Interviewer: This site mixes exposed acidic and basic side chains with hydrophobic patches on helices. How does an antibody satisfy both kinds of surface? The target is large ribosomal subunit protein uL22 from Fokinia, possibly just one domain of it.

Target: MQNKIAVAKSAPIKTSAFKASLVLSLVRGLDVHAALLQLQFSRKKIAYDVHKLVRSAIANAEHNCNMDVDRLYISKILVNHAFYLKRFMPRAKGRANRIMKPFSRICLELSERQI

Starting antibody Fv: VH: EVQLVQSGAEVKKPGSSVKVSCKASGYDLSFRRTHWVRQAPGQGLEWIGYIRIYTGAKKYAQKFQGRVTLTSDKSTSTAYMELSSLRSEDTAVYYCARVRSGELGFGVWGQGTTVTVSS VL: DIQMTQSPSSLSASVGDRVTITCRASEHIEGYFSWYQQKPGKVPKLLIYNAKYLAEGVPSRFSGSGSGTDFTLTISSLQPEDVATYYCQHGSDYPYTFGQGTRLEIK

Here is the predicted structure of the unmutated complex.
Amino acid sequence: MQNKIAVAKSAPIKTSAFKASLVLSLVRGLDVHAALLQLQFSRKKIAYDVHKLVRSAIANAEHNCNMDVDRLYISKILVNHAFYLKRFMPRAKGRANRIMKPFSRICLELSERQI
Amino acid sequence: EVQLVQSGAEVKKPGSSVKVSCKASGYDLSFRRTHWVRQAPGQGLEWIGYIRIYTGAKKYAQKFQGRVTLTSDKSTSTAYMELSSLRSEDTAVYYCARVRSGELGFGVWGQGTTVTVSS
Amino acid sequence: DIQMTQSPSSLSASVGDRVTITCRASEHIEGYFSWYQQKPGKVPKLLIYNAKYLAEGVPSRFSGSGSGTDFTLTISSLQPEDVATYYCQHGSDYPYTFGQGTRLEIK
């Protein structure tokens, strides 16, 4: 018996890895339907992006991996730094004009529950 | 929380077809498989197949392959089961059912649709 | 296909009796096994999922056990409202199949 997993990765999201990790902790290990409910009622902006990623992963699991969507749970979810967006003031040499806006990428894996 | 509402009873002649609807309510119903199960009078339960409303992903029991067609309308969250070439032994109550969150058996059932096939 | 065979087909018992219904699968069952209660004129109701866990709202007098091919539903102290037909069901592989049912009556 092979352990099937379905993977989904997000586009870069404007957030720090730390702020994103707080939202990810809400759903790590949950049944995907419970996770979607948690994310729908979260007040954090990135919860919308995570919600979309979970839905994409469910579609991938069913369509490409032939997994049972009623048995899916988030077996792994993590965030990594993607890049910084650097801002520069071209006409003035002011203090602290280099603003680094972090972007992060979220990766999740769905697995089927084993009982 | 989650409800499945089915279409009304049908009386059909042998050789015709019947199409039963199952409308789902609630937030996460589009992500669950909608299963079809029937029960002939005085008999037990028989699984027909499933469909996932949003994707159209489906599977049929071999016994019904070729006679059953499962379809869906994602805009109304409705699953449809069509059974063709009806025979008297297809007389049954037809249920739709789903897994309830956290419980990995059929925790949600429609009210049933009685289909009577009479000559 | 996996066949589910229940025993007995029917039984009568007195209020307060311990009732045991068995279900045997024709092959080893991995994962999803359930028990349902169906009262006359009503839709089936999930009692037990994953062989041993009570569904929401099910009285604690119901319990399930077993693994592999042999499964048991137990009612520790029969009550008048437990008159029903009971079905086992596997959901490990398609097609899902149900047992033929066990009709339970009060003496």
């Amino acid at each position: 018996m092979q352990n099937k997993i379905a993977v989904a990765k997000s586009a870069p999201i404007k957030t720090s890895a730390f702020k994103a990790s707080l939202v990810l902790s809400l759903v790590r290990g949950l049944d995907v339907h419970a996770a979607l409910l948690q994310l729908q009622f979260s007040r954090k902006k990135i919860a919308y992006d995570v919600h979309k990623l979970v839905r994409s992963a469910i579609a991938n699991a069913e369509h490409n991996c032939n997994m049972d969507v009623d048995r899916l749970y988030i077996s792994k979810i993590l965030v990594n730094h993607a890049f910084y967006l650097k801002r520069f003031m071209p006409r003035a040499k002011g203090r602290a004009n280099r603003i680094m806006k972090p972007f992060s990428r979220i990766c999740l894996e769905l697995s089927e529950r084993q009982i | 929380e989650v409800q499945l509402v089915q279409s009304g009873a049908e009386v059909k002649k042998p050789g015709s077809s019947v199409k039963v609807s199952c409308k789902a309510s609630g937030y996460d119903l589009s992500f669950r498989r909608t299963h079809w199960v029937r029960q002939a009078p005085g008999q037990g339960l028989e699984w027909i197949g499933y469909i996932r409303i949003y994707t159209g992903a489906k599977k049929y029991a071999q016994k019904f392959q070729g006679r059953v067609t499962l379809t869906s309308d994602k805009s109304t969250s409705t699953a449809y089961m069509e059974l063709s070439s009806l025979r008297s032994e297809d007389t049954a109550v037809y249920y739709c059912a789903r897994v309830r969150s956290g419980e990995l058996g059929f925790g949600v059932w429609g009210q049933g649709t009685t289909v009577t096939v009479s000559s | 296909d996996i066949q589910m065979t229940q025993s007995p087909s029917s039984l009568s018992a007195s209020v307060g009796d311990r009732v045991t219904i068995t279900c045997r699968a024709s092959e080893h069952i991995e994962g999803y096994f359930s028990w349902y209660q169906q009262k006359p004129g009503k839709v089936p109701k999930l009692l037990i999922y994953n062989a041993k866990y009570l569904a929401e709202g099910v009285p604690s007098r119901f319990s399930g056990s077993g693994s592999g091919t042999d499964f048991t539903l137990t009612i520790s102290s029969l009550q008048p409202e437990d008159v029903a037909t009971y079905y086992c069901q596997h959901g490990s592989d398609y097609p899902y199949t149900f047992g033929q049912g066990t009709r339970l009556e009060i003496k």

Designer: At first, heavy Arg32 pairs with target Asp31 and Asp70, heavy Arg33 with Asp68, and heavy Arg52 with Glu62, numbering sequentially along each chain. All structures and outcomes here are computed predictions of the interface, not measurements.

Interviewer: Is heavy A57P + light Y32W likely to strengthen binding?

Designer: No, it is predicted to be neutral, so neither stays. Proline meets target Glu62 as alanine does. Tryptophan spreads over target Arg71, Arg113 and Gln114 but gives up tyrosine's hydrogen bond to the Arg113 backbone, perhaps an even trade.

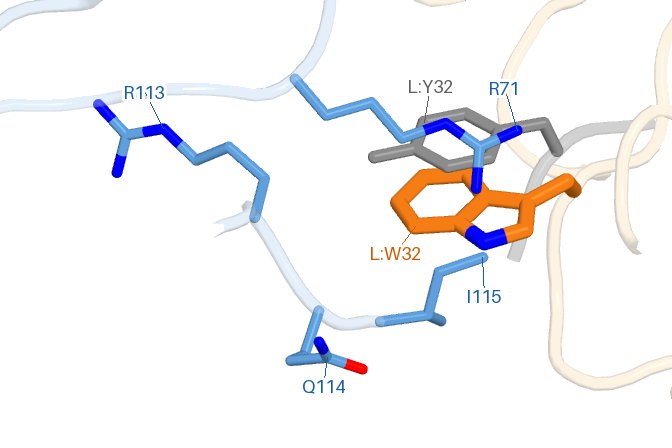
Light Y32W near target Arg71, Arg113 and Gln114, with the old side chain gray, the new orange and the target blue. The close-ups each come from a single predicted structure, whose polar contacts are dashed; some don't hold up in repeat predictions, and the text doesn't count them.

Interviewer: Is binding lost with heavy R32Y + V99N?

Designer: Yes, predicted binding falls sharply, and no reliable pose emerges. Tyrosine cannot replace arginine's salt bridges to target Asp31 and Asp70, and asparagine changes the valine resting against Asp70. Either could be responsible.

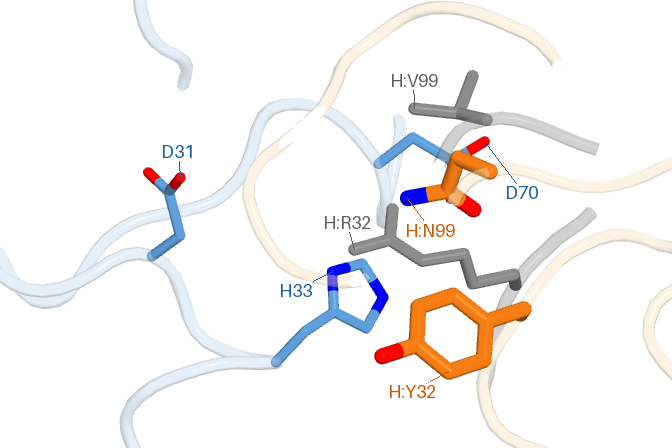
Heavy R32Y + V99N with target Asp31, His33 and Asp70.

Interviewer: What happens with heavy R52K + light Y32K?

Designer: Binding likely drops steeply, and the placement is uncertain. Lysine may not reproduce arginine's fit against target Glu62 and Val69, while the light-chain lysine puts a positive charge where a ring lay against target Arg71.

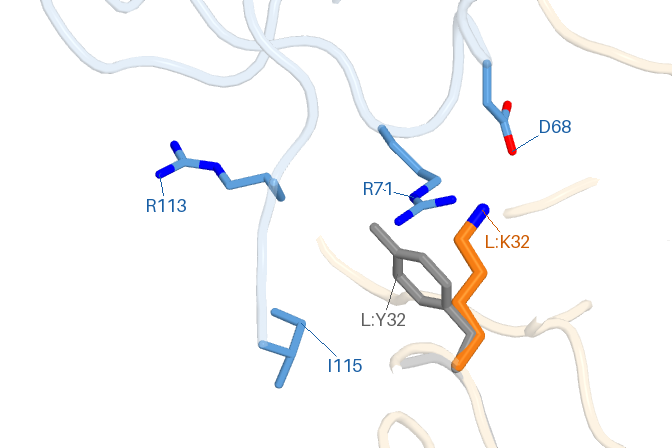
Light Y32K, overlaid on the earlier pose, near target Arg71 and Arg113.

Interviewer: Is heavy F31L + R33K + A57V worse at binding than the starting design?

Designer: No, it is predicted to be better, and becomes the best design so far. Lys33 keeps the salt bridge to target Asp68 and trades a hydrogen bond to Met67 for one from its own backbone to Asp70. Val57 still meets Glu62. Leu31 loses phenylalanine's contact with target Leu36 and Arg55 and only grazes the surface. No substitution can take the credit alone.

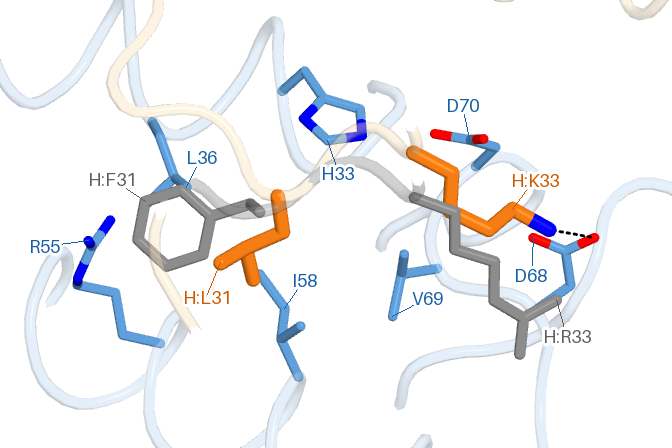
Heavy R33K and F31L with target Leu36, Arg55, Asp68 and Asp70.

Interviewer: I'm thinking about heavy Y27R + light Y32F. Worth it?

Designer: Not for binding; no change is expected, and neither is kept. Arginine loses tyrosine's contact with target Leu37. Phenylalanine stays against Arg71 but lacks the hydroxyl to bond with Arg113. A new hydrogen bond from light Tyr96 to target Asp68 may compensate.

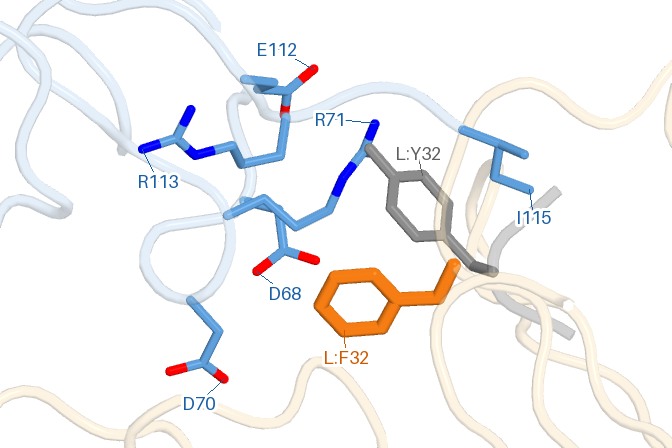
Light Y32F near target Asp70, Arg71 and Arg113.

Interviewer: Is heavy R52T + light Y32W likely to strengthen binding?

Designer: Yes, likely, and both carry forward. Threonine replaces the salt bridge to target Glu62 with a hydrogen bond, and heavy Thr55 now bonds to Glu62 and touches Ala59. The shorter side chain may let this loop settle against the helix. Tryptophan only brushes target Ile115, while heavy Leu104 picks up Arg71.

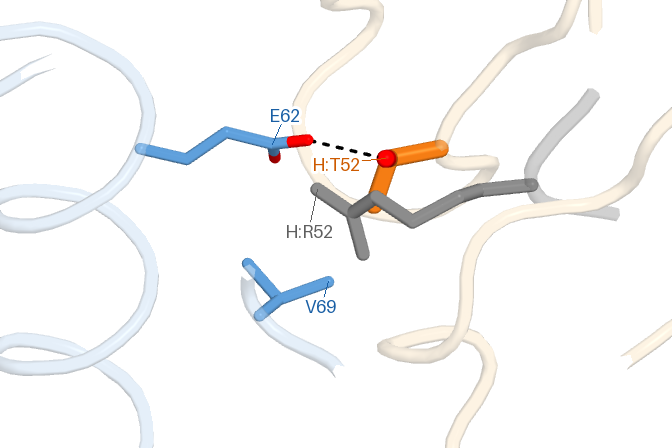
Heavy R52T with target Glu62 and Val69.

Interviewer: Is binding lost with heavy Y27M + Y54I + V99Y + light G31E?

Designer: Yes, predicted binding declines, so these are dropped. Met27 keeps contact with target Phe41, Tyr99 keeps Asp70, and light Glu31 reaches Ile115. But Ile54 loses tyrosine's contact with target Ala59, and heavy Leu104 leaves Arg71. Those losses may outweigh the light chain's new contacts with Arg71.

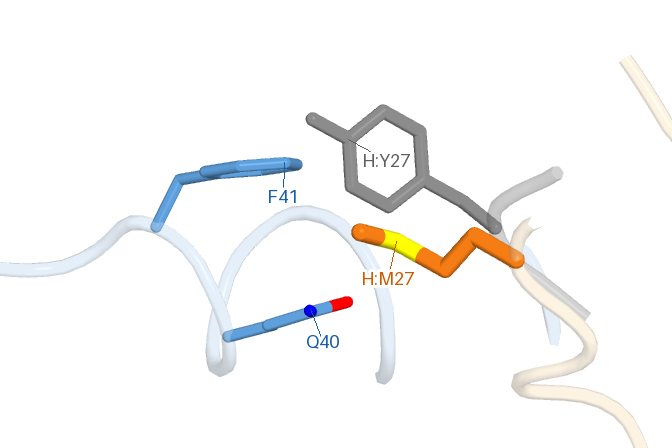
Heavy Y27M with target Gln40 and Phe41.

Interviewer: What happens with heavy D28T + L104F?

Designer: Binding likely goes up, and both stay. Phenylalanine takes over leucine's contact with target Arg71, where a flat ring can suit the guanidinium group. Light Trp32 now meets Arg71 and Arg113, and the light Gly91 backbone bonds to Arg71. Neither residue at heavy 28 holds a steady contact, so that substitution's share is unclear.

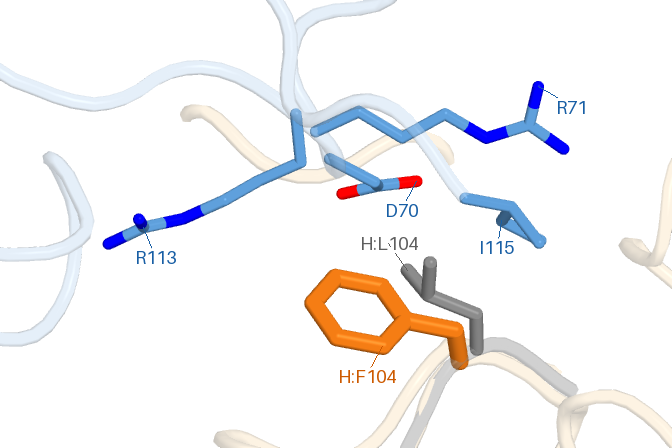
Heavy L104F near target Asp70, Arg71 and Arg113.

Interviewer: Is heavy L29S + S30N + L31F + light G91L worse than the best design so far?

Designer: No, it is modelled to bind better, and all four are kept. The restored Phe31 adds target Leu36 to leucine's contacts with Arg55 and Ile58, and its backbone bonds to His33. Heavy Thr28 gains Leu36 and Leu37, and heavy Arg32 also bonds to His33. Ser29 and Asn30 make no lasting contact but may help reseat the loop. Light Leu91 keeps the backbone bond to Arg71.

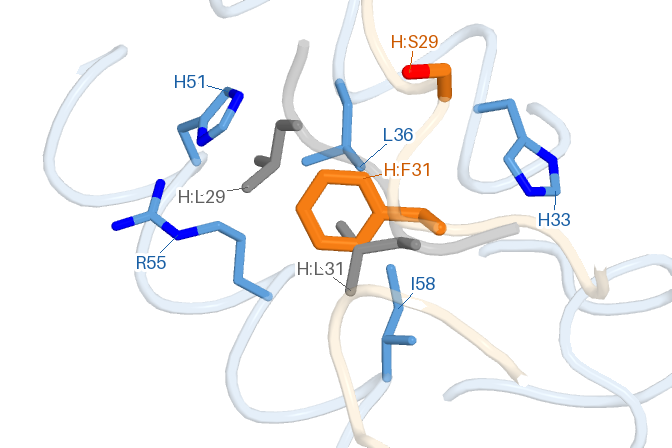
Heavy L31F and L29S with target His33, Leu36, Arg55 and Ile58.

Interviewer: Would heavy Y27F + F31R be worth it?

Designer: Probably not; binding is predicted to fall. Arg31 brings a positive charge close to target Arg55 and loses Leu36 and the His33 bond. Phe27 keeps target Phe41 but loses Leu37, and heavy Thr28 leaves both leucines. Repulsion plausibly unsettles the loop.

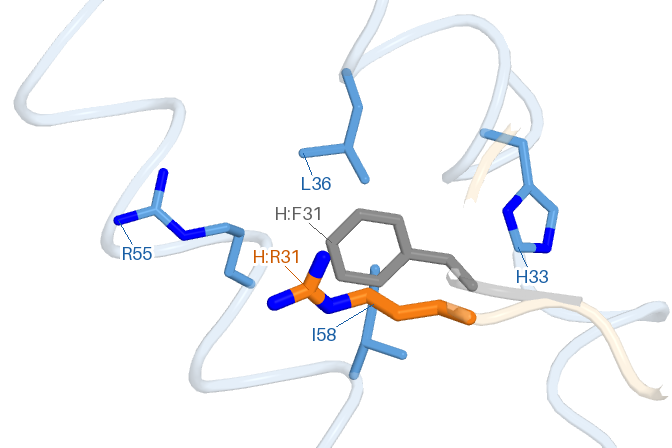
Heavy F31R with target His33, Leu36, Arg55 and Ile58.

Interviewer: Is heavy T28S + K33L + Y54F + F104H likely to strengthen binding?

Designer: No, it probably weakens it greatly, leaving no trustworthy pose. Leucine cannot form lysine's salt bridge to target Asp68, which makes it a suspect. But the other substitutions alter residues touching target Leu36, Arg55 and Arg71, so the blame is unresolved.

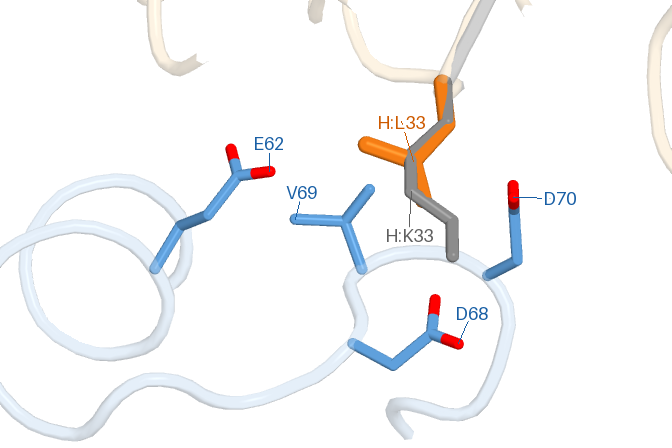
Heavy K33L, overlaid on the earlier pose, near target Asp68 and Asp70.

Interviewer: Is binding lost with heavy F104A + light Y96L?

Designer: No, it is predicted to be preserved, though neither is adopted. Alanine gives up the ring's contact with target Arg71, and leucine loses tyrosine's faint touch on Asp68 and Arg71. Phe104 therefore seems dispensable here, despite arriving in an improved design.

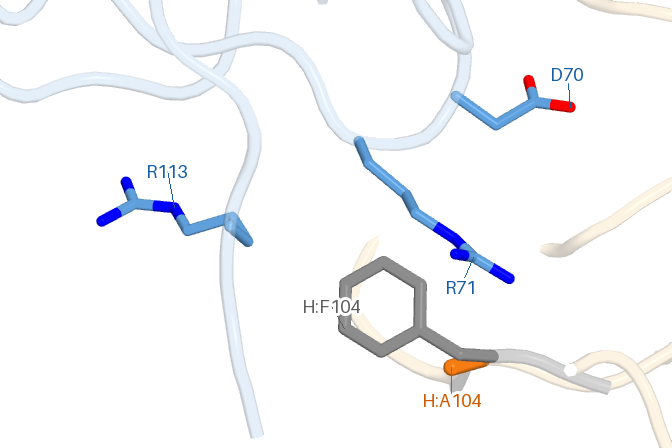
Heavy F104A near target Asp70, Arg71 and Arg113.

Interviewer: What happens with heavy T28V + R32S + T52K?

Designer: Binding likely goes far down, and the pose shifts. Ser32 loses arginine's salt bridge to target Asp70 and its hydrogen bond to His33. Val28 comes away from His33, Leu36 and Leu37. Lys52 does form a salt bridge with Glu62, but that does not rescue the design.

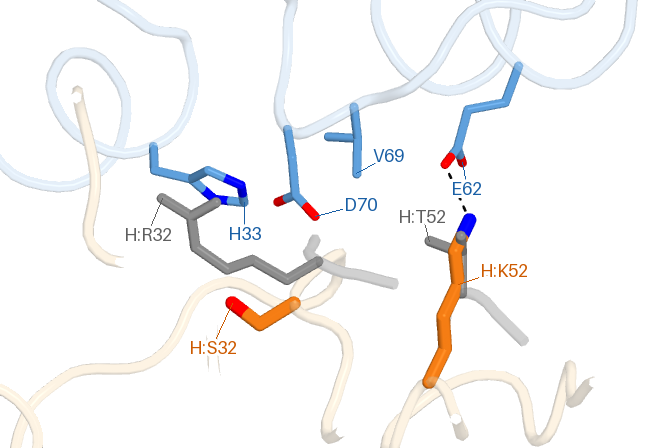
Heavy R32S and T52K with target His33, Glu62 and Asp70.

Interviewer: Is heavy K33E + Y54V + light Y96K worse than the best design so far?

Designer: Yes, far worse by prediction, with no dependable pose. Glutamate puts a negative charge where lysine faces target Asp68 and Asp70, so repulsion is a reasonable guess. Valine also removes the ring lying against target Arg55, and light Lys96 adds a positive charge near Arg71.

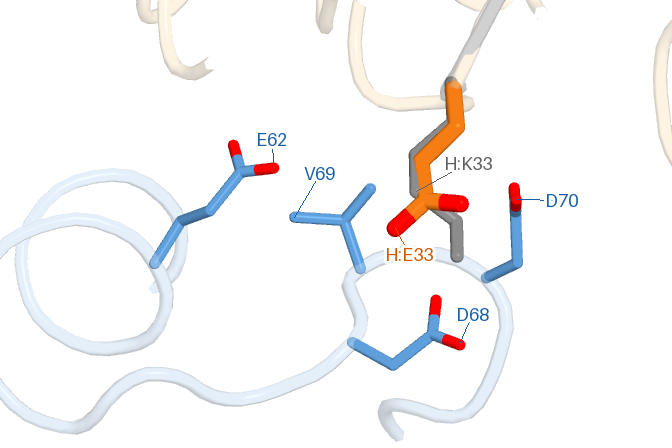
Heavy K33E, overlaid on the earlier pose, near target Glu62, Asp68 and Asp70.

Interviewer: How about heavy R32Y + K33R + T55S + V57N?

Designer: Probably not worth it; weaker binding is expected. Arg33 pairs with both target Glu62 and Asp68, but Tyr32 loses the Asp70 salt bridge and the His33 hydrogen bond. Ser55 and Asn57 keep Glu62 while letting go of His63, and Ser55 also loses Ala59. The extra charge pairing apparently cannot cover these losses.

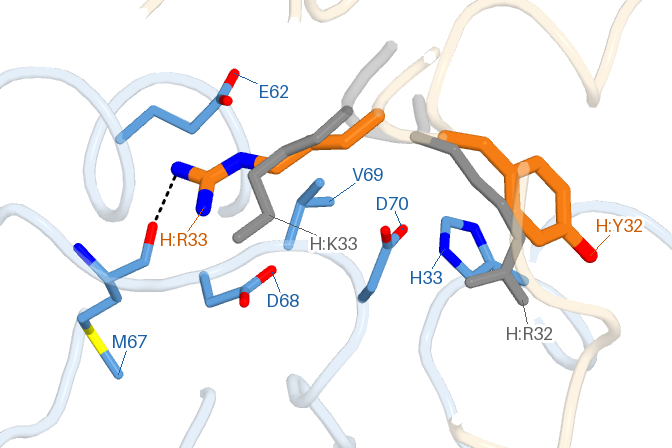
Heavy K33R and R32Y with target His33, Glu62, Asp68 and Asp70.

Interviewer: Is heavy T28N + light N50E likely to strengthen binding?

Designer: No, probably neutral, so neither stays. Asparagine keeps target Leu36 and bonds to His51, but loses His33 and Leu37. Glutamate swaps a faint contact with target Ile115 for a salt bridge to Arg113, while light Leu91 loses its bond to Arg71. These may cancel.

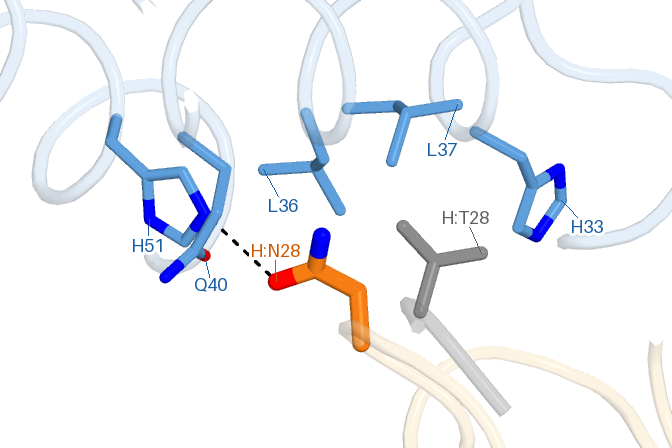
Heavy T28N with target His33, Leu36, Leu37 and His51.

Interviewer: Is binding lost with heavy K33Y + T52S + T55V?

Designer: Yes, predicted binding declines severely, and the pose cannot be trusted. Tyrosine removes the charge facing target Asp68, valine removes a hydroxyl bonded to Glu62, and serine trims the other threonine there. Their effects cannot be separated.

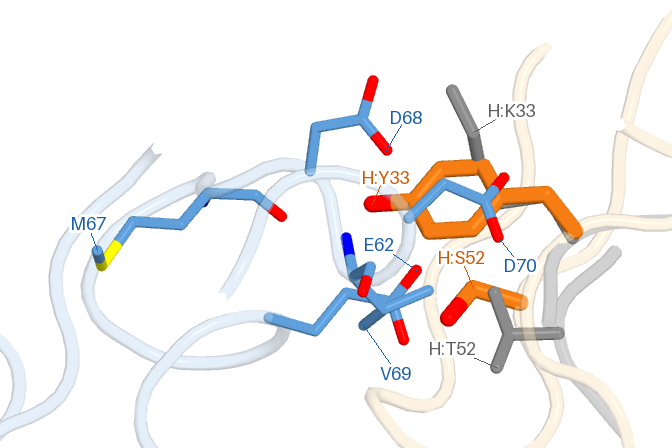
Heavy K33Y and T52S, overlaid on the earlier pose, near target Glu62, Asp68 and Asp70.

Interviewer: Which design is best overall?

Designer: The one completed by heavy L29S + S30N + L31F + light G91L. It is predicted to bind far better than the start, with a confidently modelled interface.

Final sequence: VH: EVQLVQSGAEVKKPGSSVKVSCKASGYTSNFRKTHWVRQAPGQGLEWIGYITIYTGVKKYAQKFQGRVTLTSDKSTSTAYMELSSLRSEDTAVYYCARVRSGEFGFGVWGQGTTVTVSS VL: DIQMTQSPSSLSASVGDRVTITCRASEHIEGWFSWYQQKPGKVPKLLIYNAKYLAEGVPSRFSGSGSGTDFTLTISSLQPEDVATYYCQHLSDYPYTFGQGTRLEIK

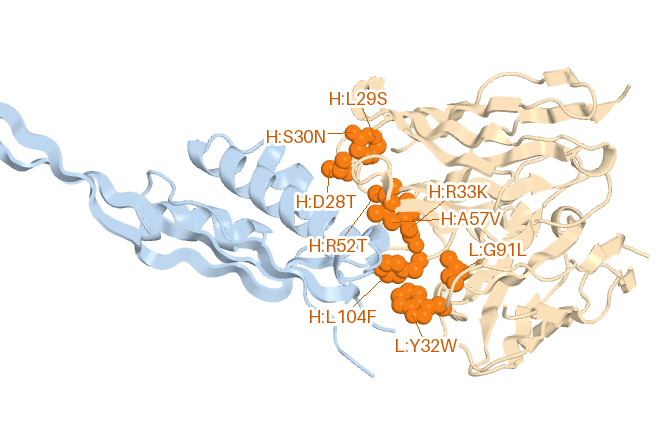
The final complex, with the target pale blue, the binder pale orange and side chains that differ from the start as orange spheres.

Interviewer: What does this target want from a binder?

Designer: The predictions favor positive charge at its acidic patch: heavy Arg32 for target Asp70, and lysine or arginine at heavy 33 for Asp68. Every design that removes either charge fares worse, though always alongside other substitutions. At target Glu62 they favor small hydroxyl side chains, heavy Thr52 and Thr55, with Val57 beside them.

They favor hydrophobic heavy Phe31 against target Leu36, Arg55 and Ile58, with heavy Tyr27 and Thr28 covering Leu37 and its neighbors, and heavy Tyr54 against Arg55. Around target Arg71 there is more freedom: several aromatic residues serve at light 32, and heavy 104 tolerates alanine.

They argue against lysine at heavy 52, and against like charges facing target Arg55, Arg71 or Asp68. A new salt bridge is no guarantee of better predicted binding when neighboring contacts are lost.